Designing a minibinder against a Prevotellaceae NlpE domain protein

The target is an NlpE N-terminal domain-containing protein from Prevotellaceae, and the sequence used may be a single domain of it. Its binding site combines loops and short helical stretches, mixing hydrophobic side chains with serines, asparagines and lysines. Every structure and binding effect described here is computed, and nothing has been measured.

Target sequence: MKKLSFCLLLFFSLLFCSCNSERQKEIDFIDNVLSEHVDLSNYNWLVIIPGVGCNGCIQEGEYFLKKHVSDKTIGFVLTNISSLKILQQKTGLKLKEHDNIYADTDNAFIVQTHNSIYPCVVEIKDHHVASLEFQSPQTPALRNLEEILLK

Starting binder: DELRRRLEALRQQLESQIDQLRYMYRFFERNGGDPEDIREYEEVYREYQERYREYLERMRRLQ

In silico complex, binder last:
Amino acid sequence: MKKLSFCLLLFFSLLFCSCNSERQKEIDFIDNVLSEHVDLSNYNWLVIIPGVGCNGCIQEGEYFLKKHVSDKTIGFVLTNISSLKILQQKTGLKLKEHDNIYADTDNAFIVQTHNSIYPCVVEIKDHHVASLEFQSPQTPALRNLEEILLK
Amino acid sequence: DELRRRLEALRQQLESQIDQLRYMYRFFERNGGDPEDIREYEEVYREYQERYREYLERMRRLQ
Repeated sequence: MKKLSFCLLLFFSLLFCSCNSERQKEIDFIDNVLSEHVDLSNYNWLVIIPGVGCNGCIQEGEYFLKKHVSDKTIGFVLTNISSLKILQQKTGLKLKEHDNIYADTDNAFIVQTHNSIYPCVVEIKDHHVASLEFQSPQTPALRNLEEILLK
Repeated sequence: DELRRRLEALRQQLESQIDQLRYMYRFFERNGGDPEDIREYEEVYREYQERYREYLERMRRLQ
């Protein structure tokens, strides 16, 4: 009989909950912001792109935006913007010409974790955040979304 | 570990701001430009520097 205890198994389960808790906090945060932006909840996906942070990651986000701006199942949230004029010059886009681009001038969509420097792919189901994936050097979130879109 | 990750994030934000300011200087050199856009970037850079100082101060007080 080597049942050291169900307490150890339950304790180990609580440790896994702690790891998931950070991502769940990020999900809950964005879902709460989304409740105040009902028009954005109608998309299948949001792509949140910070103006400042991980340079290479942001460049991937800006490239994705230019490539997919015509896909109306995707809403683009541009946050932490230093200069809207410069962003439009850099991307070659006039933001007012695209209904699916939201300029987050209040910085409402900036998560309160270290992941705030990365673009974020948000899955929306039933007008709520179902999942988040951050585009980082280790995580190809934008490529994963492109693969989903090509089905 | 969280404090270390937040410091790294702040560092990347500062580097990103510096790079955007450099991009703006090069853009103005090529095309002529609006000095107000450069001032706007400099203000954001100072804000990030202040946030970094405040974060370090908070870390020091937690020790």

The binder has 63 residues and meets the target with two helices. The first runs past target His114, Ile117 and Val52 toward Gln89, while the second lies by target Ser82 and Lys85. Each trial makes substitutions in the baseline, the best design so far, which changes only when a variant ranks higher.

Trial 1 combines S16M, M24I, D34W and V44N, and ranks lower. The variant cannot be placed reliably on the target, so only the old contacts offer clues. Binder Ser16 hydrogen-bonds to target Asn55 and the Gly53 backbone, and binder Asp34 forms a salt bridge with target Lys85; their replacements lack the matching chemistry. Binder Met24 and Val44 touch target Ile86 and Ser82, respectively. Any of the four changes could be responsible.

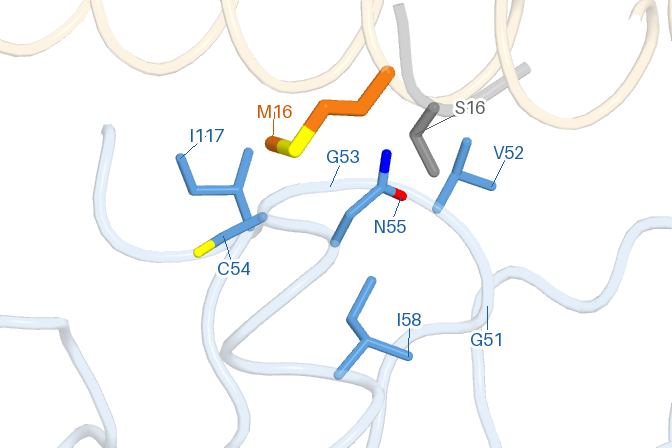
S16M overlaid on the earlier pose near target Val52, Gly53 and Asn55, with the old side chain gray, the new one orange and target residues blue. Dashes in these pictures mark polar contacts in a single prediction; a bond that most other predictions lack is treated as absent in the text.

Trial 2, Q13Y, gives a poorer predicted binder. In the first helix, binder Gln13 rests against target Ile117. Tyrosine is larger and more rigid and may be hard to accommodate in this design, but the modelled complex is too uncertain to show that.

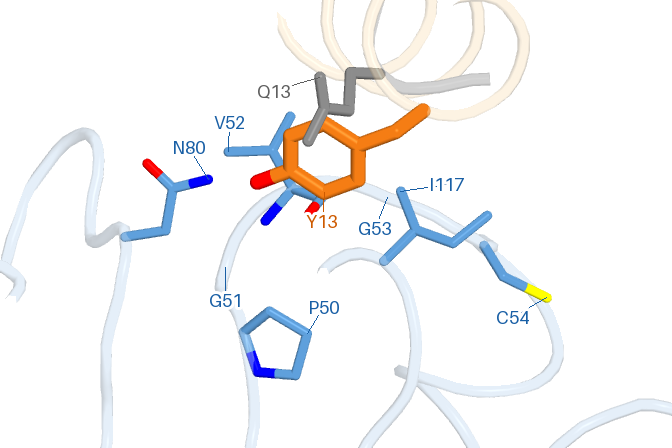
Q13Y overlaid on the earlier pose near target Val52, Asn80 and Ile117.

In trial 3, A9F, M24Y, D37H and Y48S together rank lower, and no dependable pose emerges. Aromatic rings replace binder Ala9, beside target His114 and Ile117, and binder Met24, beside target Ile86. Binder Asp37 loses the charge that pairs with target Lys85, and binder Tyr48 loses the side chain that reaches target Val52 and Asn80. Crowding and lost contacts are both plausible causes.

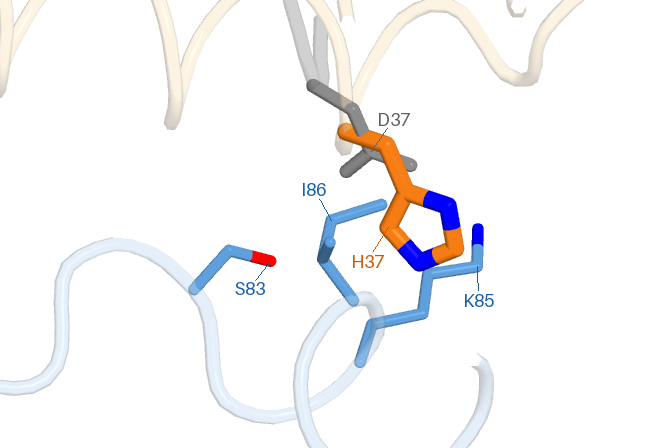
D37H overlaid on the earlier pose near target Ser83, Lys85 and Ile86.

Trial 4 makes E43R, and the result is a far better predicted binder. Binder Glu43, in the second helix, has no lasting contact, whereas arginine hydrogen-bonds to the backbone of target Ser82. Arginine can donate to a backbone carbonyl as glutamate cannot, which probably helps anchor this helix. Although binder Tyr41 loses touch with target Ile86, E43R enters the baseline.

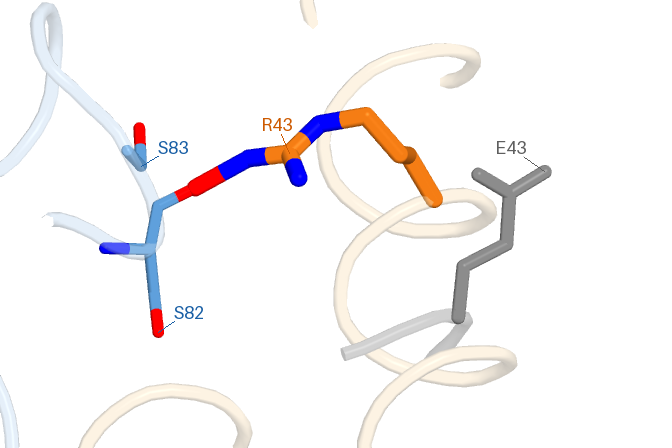
E43R beside target Ser82 and Ser83.

Trial 5 pairs Q13Y with E40D and ranks far lower. In the baseline, binder Gln13 lies against target Val52 and Ile117, and binder Glu40 hydrogen-bonds to target Ser83. The shorter aspartate might miss that bond, but the variant's placement is too doubtful to tell.

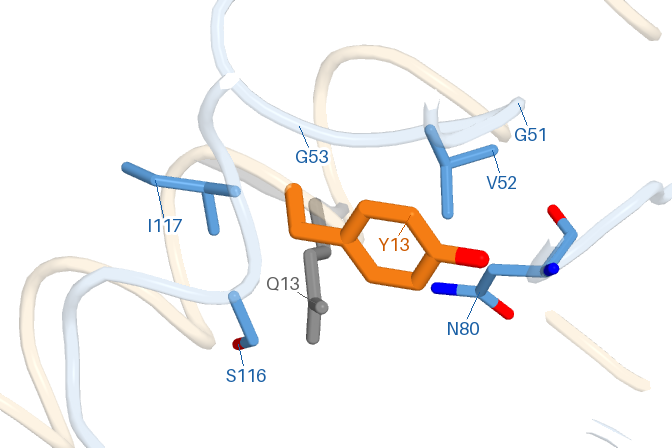
Q13Y overlaid on the earlier pose near target Val52, Ser116 and Ile117.

Trial 6 tests Q13Y alone, and it too ranks far lower, with no trustworthy pose. Replacing the glutamine beside target Val52 and Ile117 is therefore enough to harm this baseline, without any change at binder position 40.

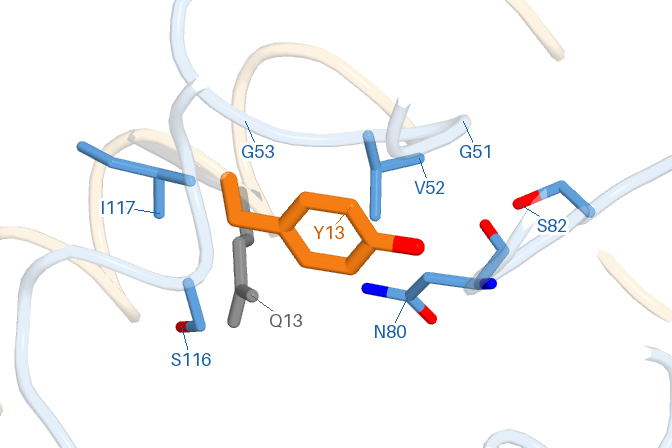
Q13Y overlaid on the earlier pose near target Val52, Asn80, Ser82 and Ile117.

With R5I, trial 7 yields a much poorer predicted binder. Binder Arg5, near the start of the first helix, leans on target His114. Isoleucine offers less reach and no charge, but the model does not settle on a binding arrangement that would show whether either matters.

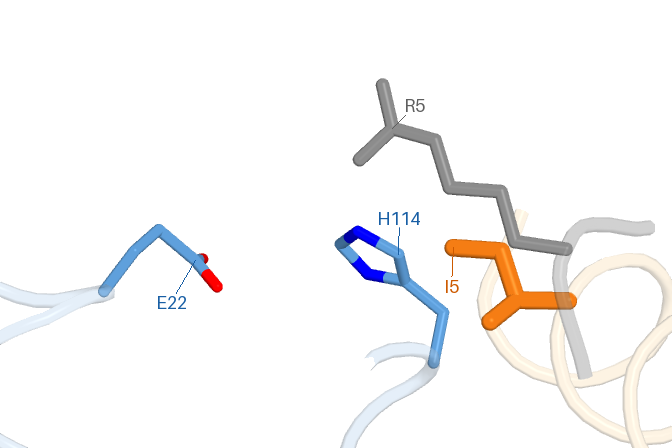
R5I with target Glu22 and His114.

Trial 8 introduces R6N, which ranks far lower. Binder Arg6 hydrogen-bonds to the backbone of target Gln112, while the shorter asparagine only grazes target His114. Binder Tyr41 gains contact with target Ser82 and Ser83, and Tyr48 with target Val52, but these apparently do not make up for the change.

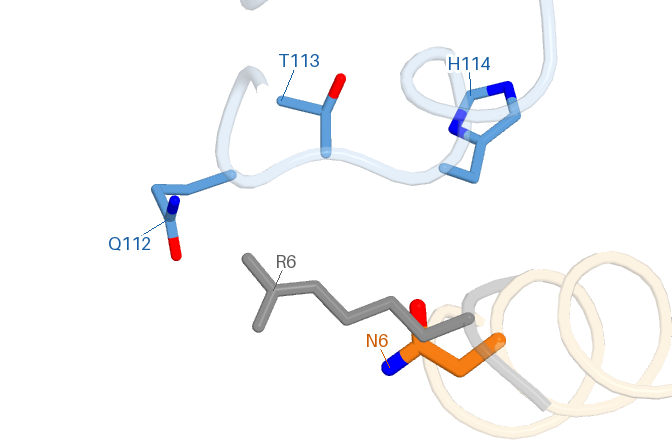
R6N beside target Gln112, Thr113 and His114.

Q17R and F27S, in trial 9, make a poorer predicted binder. Binder position 17 trades a hydrogen bond to target Ser82 for contact with target Val52. Further along the first helix, the small serine gives up the contact that binder Phe27 makes with target Gln89. Either loss could matter, despite a new contact between binder Gln12 and target Cys54.

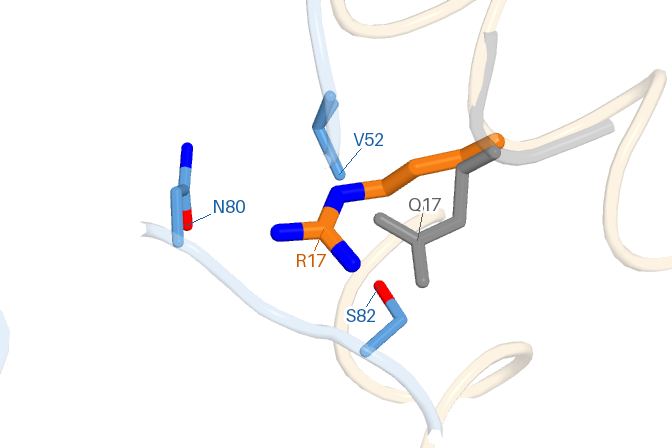
Q17R near target Val52, Asn80 and Ser82.

Trial 10, F27D, ranks higher. In place of a ring resting on target Gln89, the binder has a carboxylate forming a salt bridge with target Lys85. This lysine-bearing helix seems to suit a complementary charge better than aromatic bulk. Binder Gln17 also gains contact with target Val52, and F27D is carried forward.

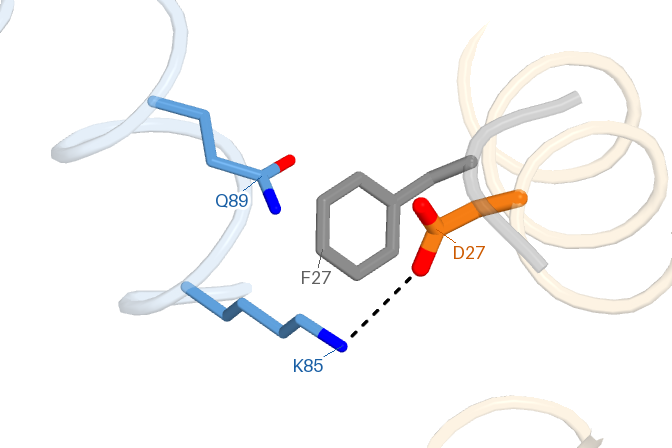
F27D beside target Lys85 and Gln89.

Trial 11 combines A9T, Q13Y, Q20E and E40D to give a better predicted binder. Binder Thr9 keeps alanine's contact with target Ile117 but not with His114. Binder Tyr13 lies against target Val52 and hydrogen-bonds to Asn80. Binder Glu20 exchanges glutamine's hydrogen bonds to target Ser82 and the Gly51 backbone for a salt bridge with Lys90, while still touching Ser82. Binder Asp40 only brushes target Ser82 and Ser83.

Nearby, binder Asp27 gains contact with target Ile86 and a hydrogen bond to Gln89, as binder Met24 and Tyr23 lose those respective interactions. All four substitutions join the baseline. Q13Y and E40D ranked far lower as a pair, so their effect evidently depends on their surroundings. The new salt bridge may be what helps, but it is not isolated here.

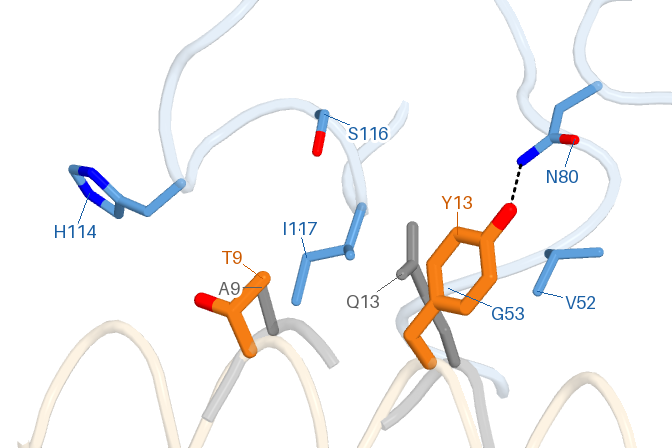
Q13Y and A9T near target Val52, Asn80, His114 and Ile117.

Trial 12 applies Q12H, E15D, D19F and R43V, and the design ranks lower. Binder His12 keeps contact with target Ile117 and adds Cys54, while position 15 remains at the fringe of target Asn55. Binder Phe19 cannot make aspartate's hydrogen bond to target Asn55, nor can Val43 make arginine's to the target Ser82 backbone. These losses are the likeliest explanation, consistent with the earlier gain from Arg43.

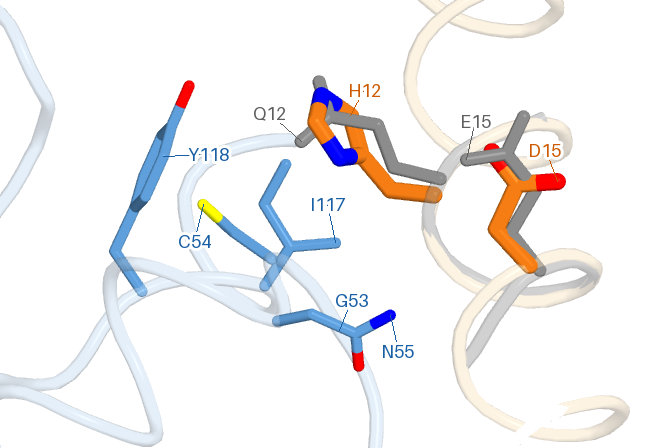
Q12H and E15D near target Cys54, Asn55 and Ile117.

A far poorer predicted binder comes from D27P and V44P in trial 13, and its position on the target is unresolved. Proline removes binder Asp27's interactions with target Lys85, Ile86 and Gln89, and replaces the valine touching target Ser82. Lacking a backbone amide hydrogen, it may also distort both helices.

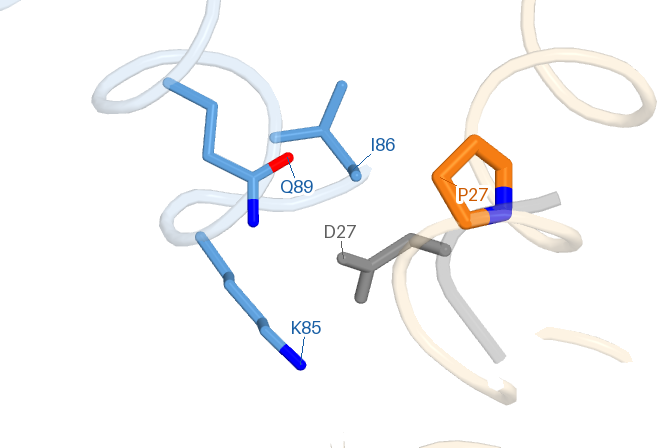
D27P overlaid on the earlier pose near target Lys85, Ile86 and Gln89.

Trial 14 makes E20R and ranks far lower. No reliable pose is found, but the chemistry is suggestive: binder Glu20 pairs with target Lys90, and reversing its charge would turn attraction into repulsion. This supports keeping an acid here, though arginine's size could also contribute.

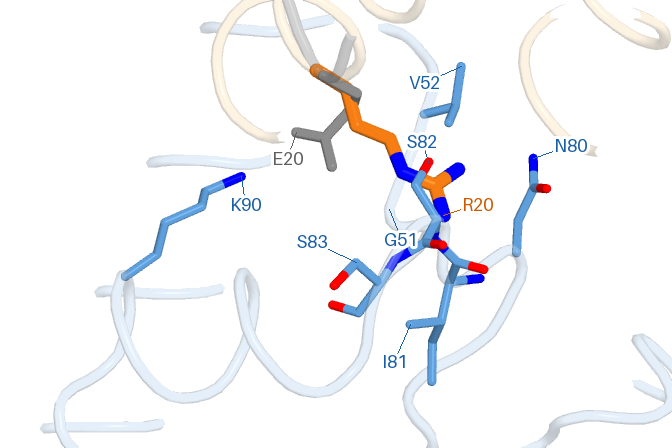
E20R overlaid on the earlier pose near target Ser82 and Lys90.

In trial 15, R5I with M24I produces a better predicted binder. Each isoleucine keeps its predecessor's contact, position 5 with target His114 and position 24 with target Ser83. Binder Asp27 now also lies against target Lys85, loop residue Asp34 forms a salt bridge to that lysine, and Asp40 settles against target Ser83. A subtle improvement in fit may explain this, though neither substitution can take the credit, and R5I alone hurt an earlier baseline. Both are kept.

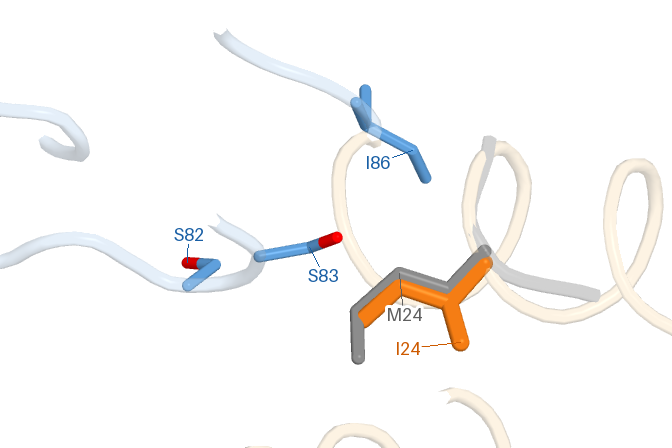
M24I near target Ser82, Ser83 and Ile86.

Trial 16, Q17H, ranks far lower. Binder Gln17 touches target Val52, but histidine finds no stable partner, and binder Asp27 loses some contact with target Lys85. The flexible amide may fit the middle of the interface better than a rigid ring.

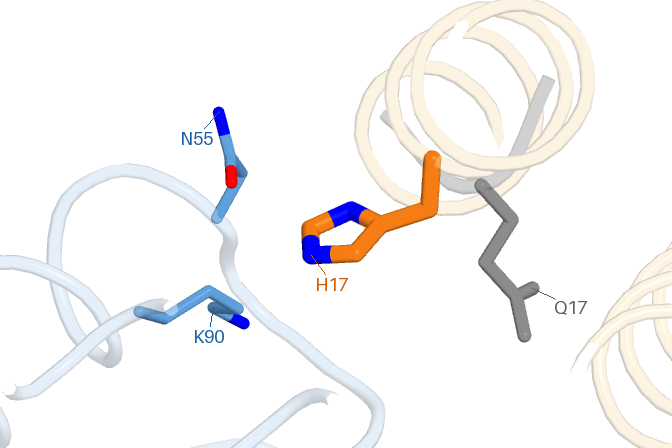
Q17H, with the old binder overlaid on the new pose, near target Asn55 and Lys90.

R26Q and I38K together give a much poorer predicted binder in trial 17. Neither binder position holds a target contact before or after. Binder Thr9 gains contact with target His114 and Ile117, while binder Arg43 loses a hydrogen bond to the target Ile81 backbone. The effect may be indirect, and the contacts do not fully explain it.

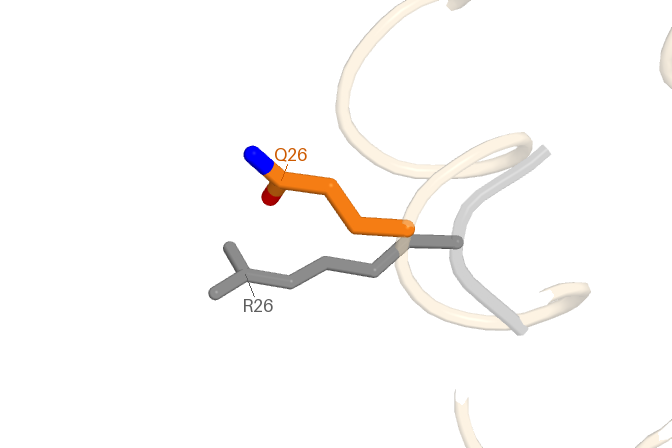
R26Q, with no target residue close enough to be drawn.

Trial 18 makes L7A, which ranks far lower. Neither side chain engages the target, yet binder Asp27 loses some contact with target Lys85, and binder Arg43 loses its bond to the target Ile81 backbone. Leucine may support the binder's own fold, and with it the placement of distant side chains.

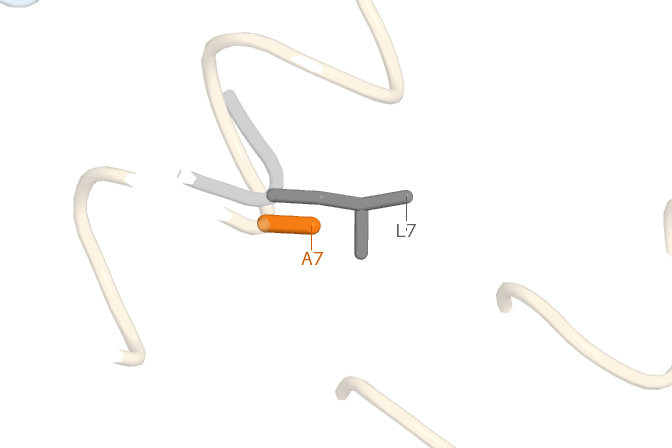
L7A, with no target residue close enough to be drawn.

The best design is therefore the one from trial 15, carrying R5I, A9T, Q13Y, Q20E, M24I, F27D, E40D and E43R. It is a far better predicted binder than the starting design, and its interface is modelled with confidence.

Final binder: DELRIRLETLRQYLESQIDELRYIYRDFERNGGDPEDIRDYERVYREYQERYREYLERMRRLQ

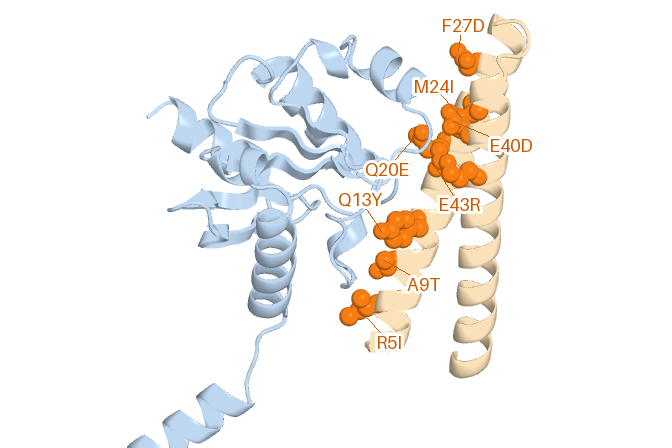
The whole final complex, with the target pale blue, the binder pale orange and side chains that differ from the start as orange spheres.

Against this target, the predictions favor acids facing the lysines: binder Glu20 for target Lys90, and binder Asp27, Asp34 and Asp37 for target Lys85. They also favor a long hydrogen-bond donor, binder Arg43, reaching the backbone of target Ile81 and Ser82. Single substitutions give the clearest support for positions 20, 27 and 43.

The rest of the modelled interface pairs small polar side chains, binder Ser16 and Asp19, with target Asn55, and sets binder Tyr13 and Gln17 against target Val52. In the final model Tyr13 also touches target Ile117 and hydrogen-bonds to Ser116. Binder Ile5 meets target His114, and binder Ile24, Asp40 and Val44 cover the target's Ser82–Ser83 loop. Tyr13 and Ile5 are favored only in combination with other changes.

The predictions argue against a positive charge at binder position 20, histidine at 17, prolines within the helices, and removing hydrogen-bonding side chains such as Arg6 and Arg43. They also favor retaining Leu7, even though it makes no steady contact with the target.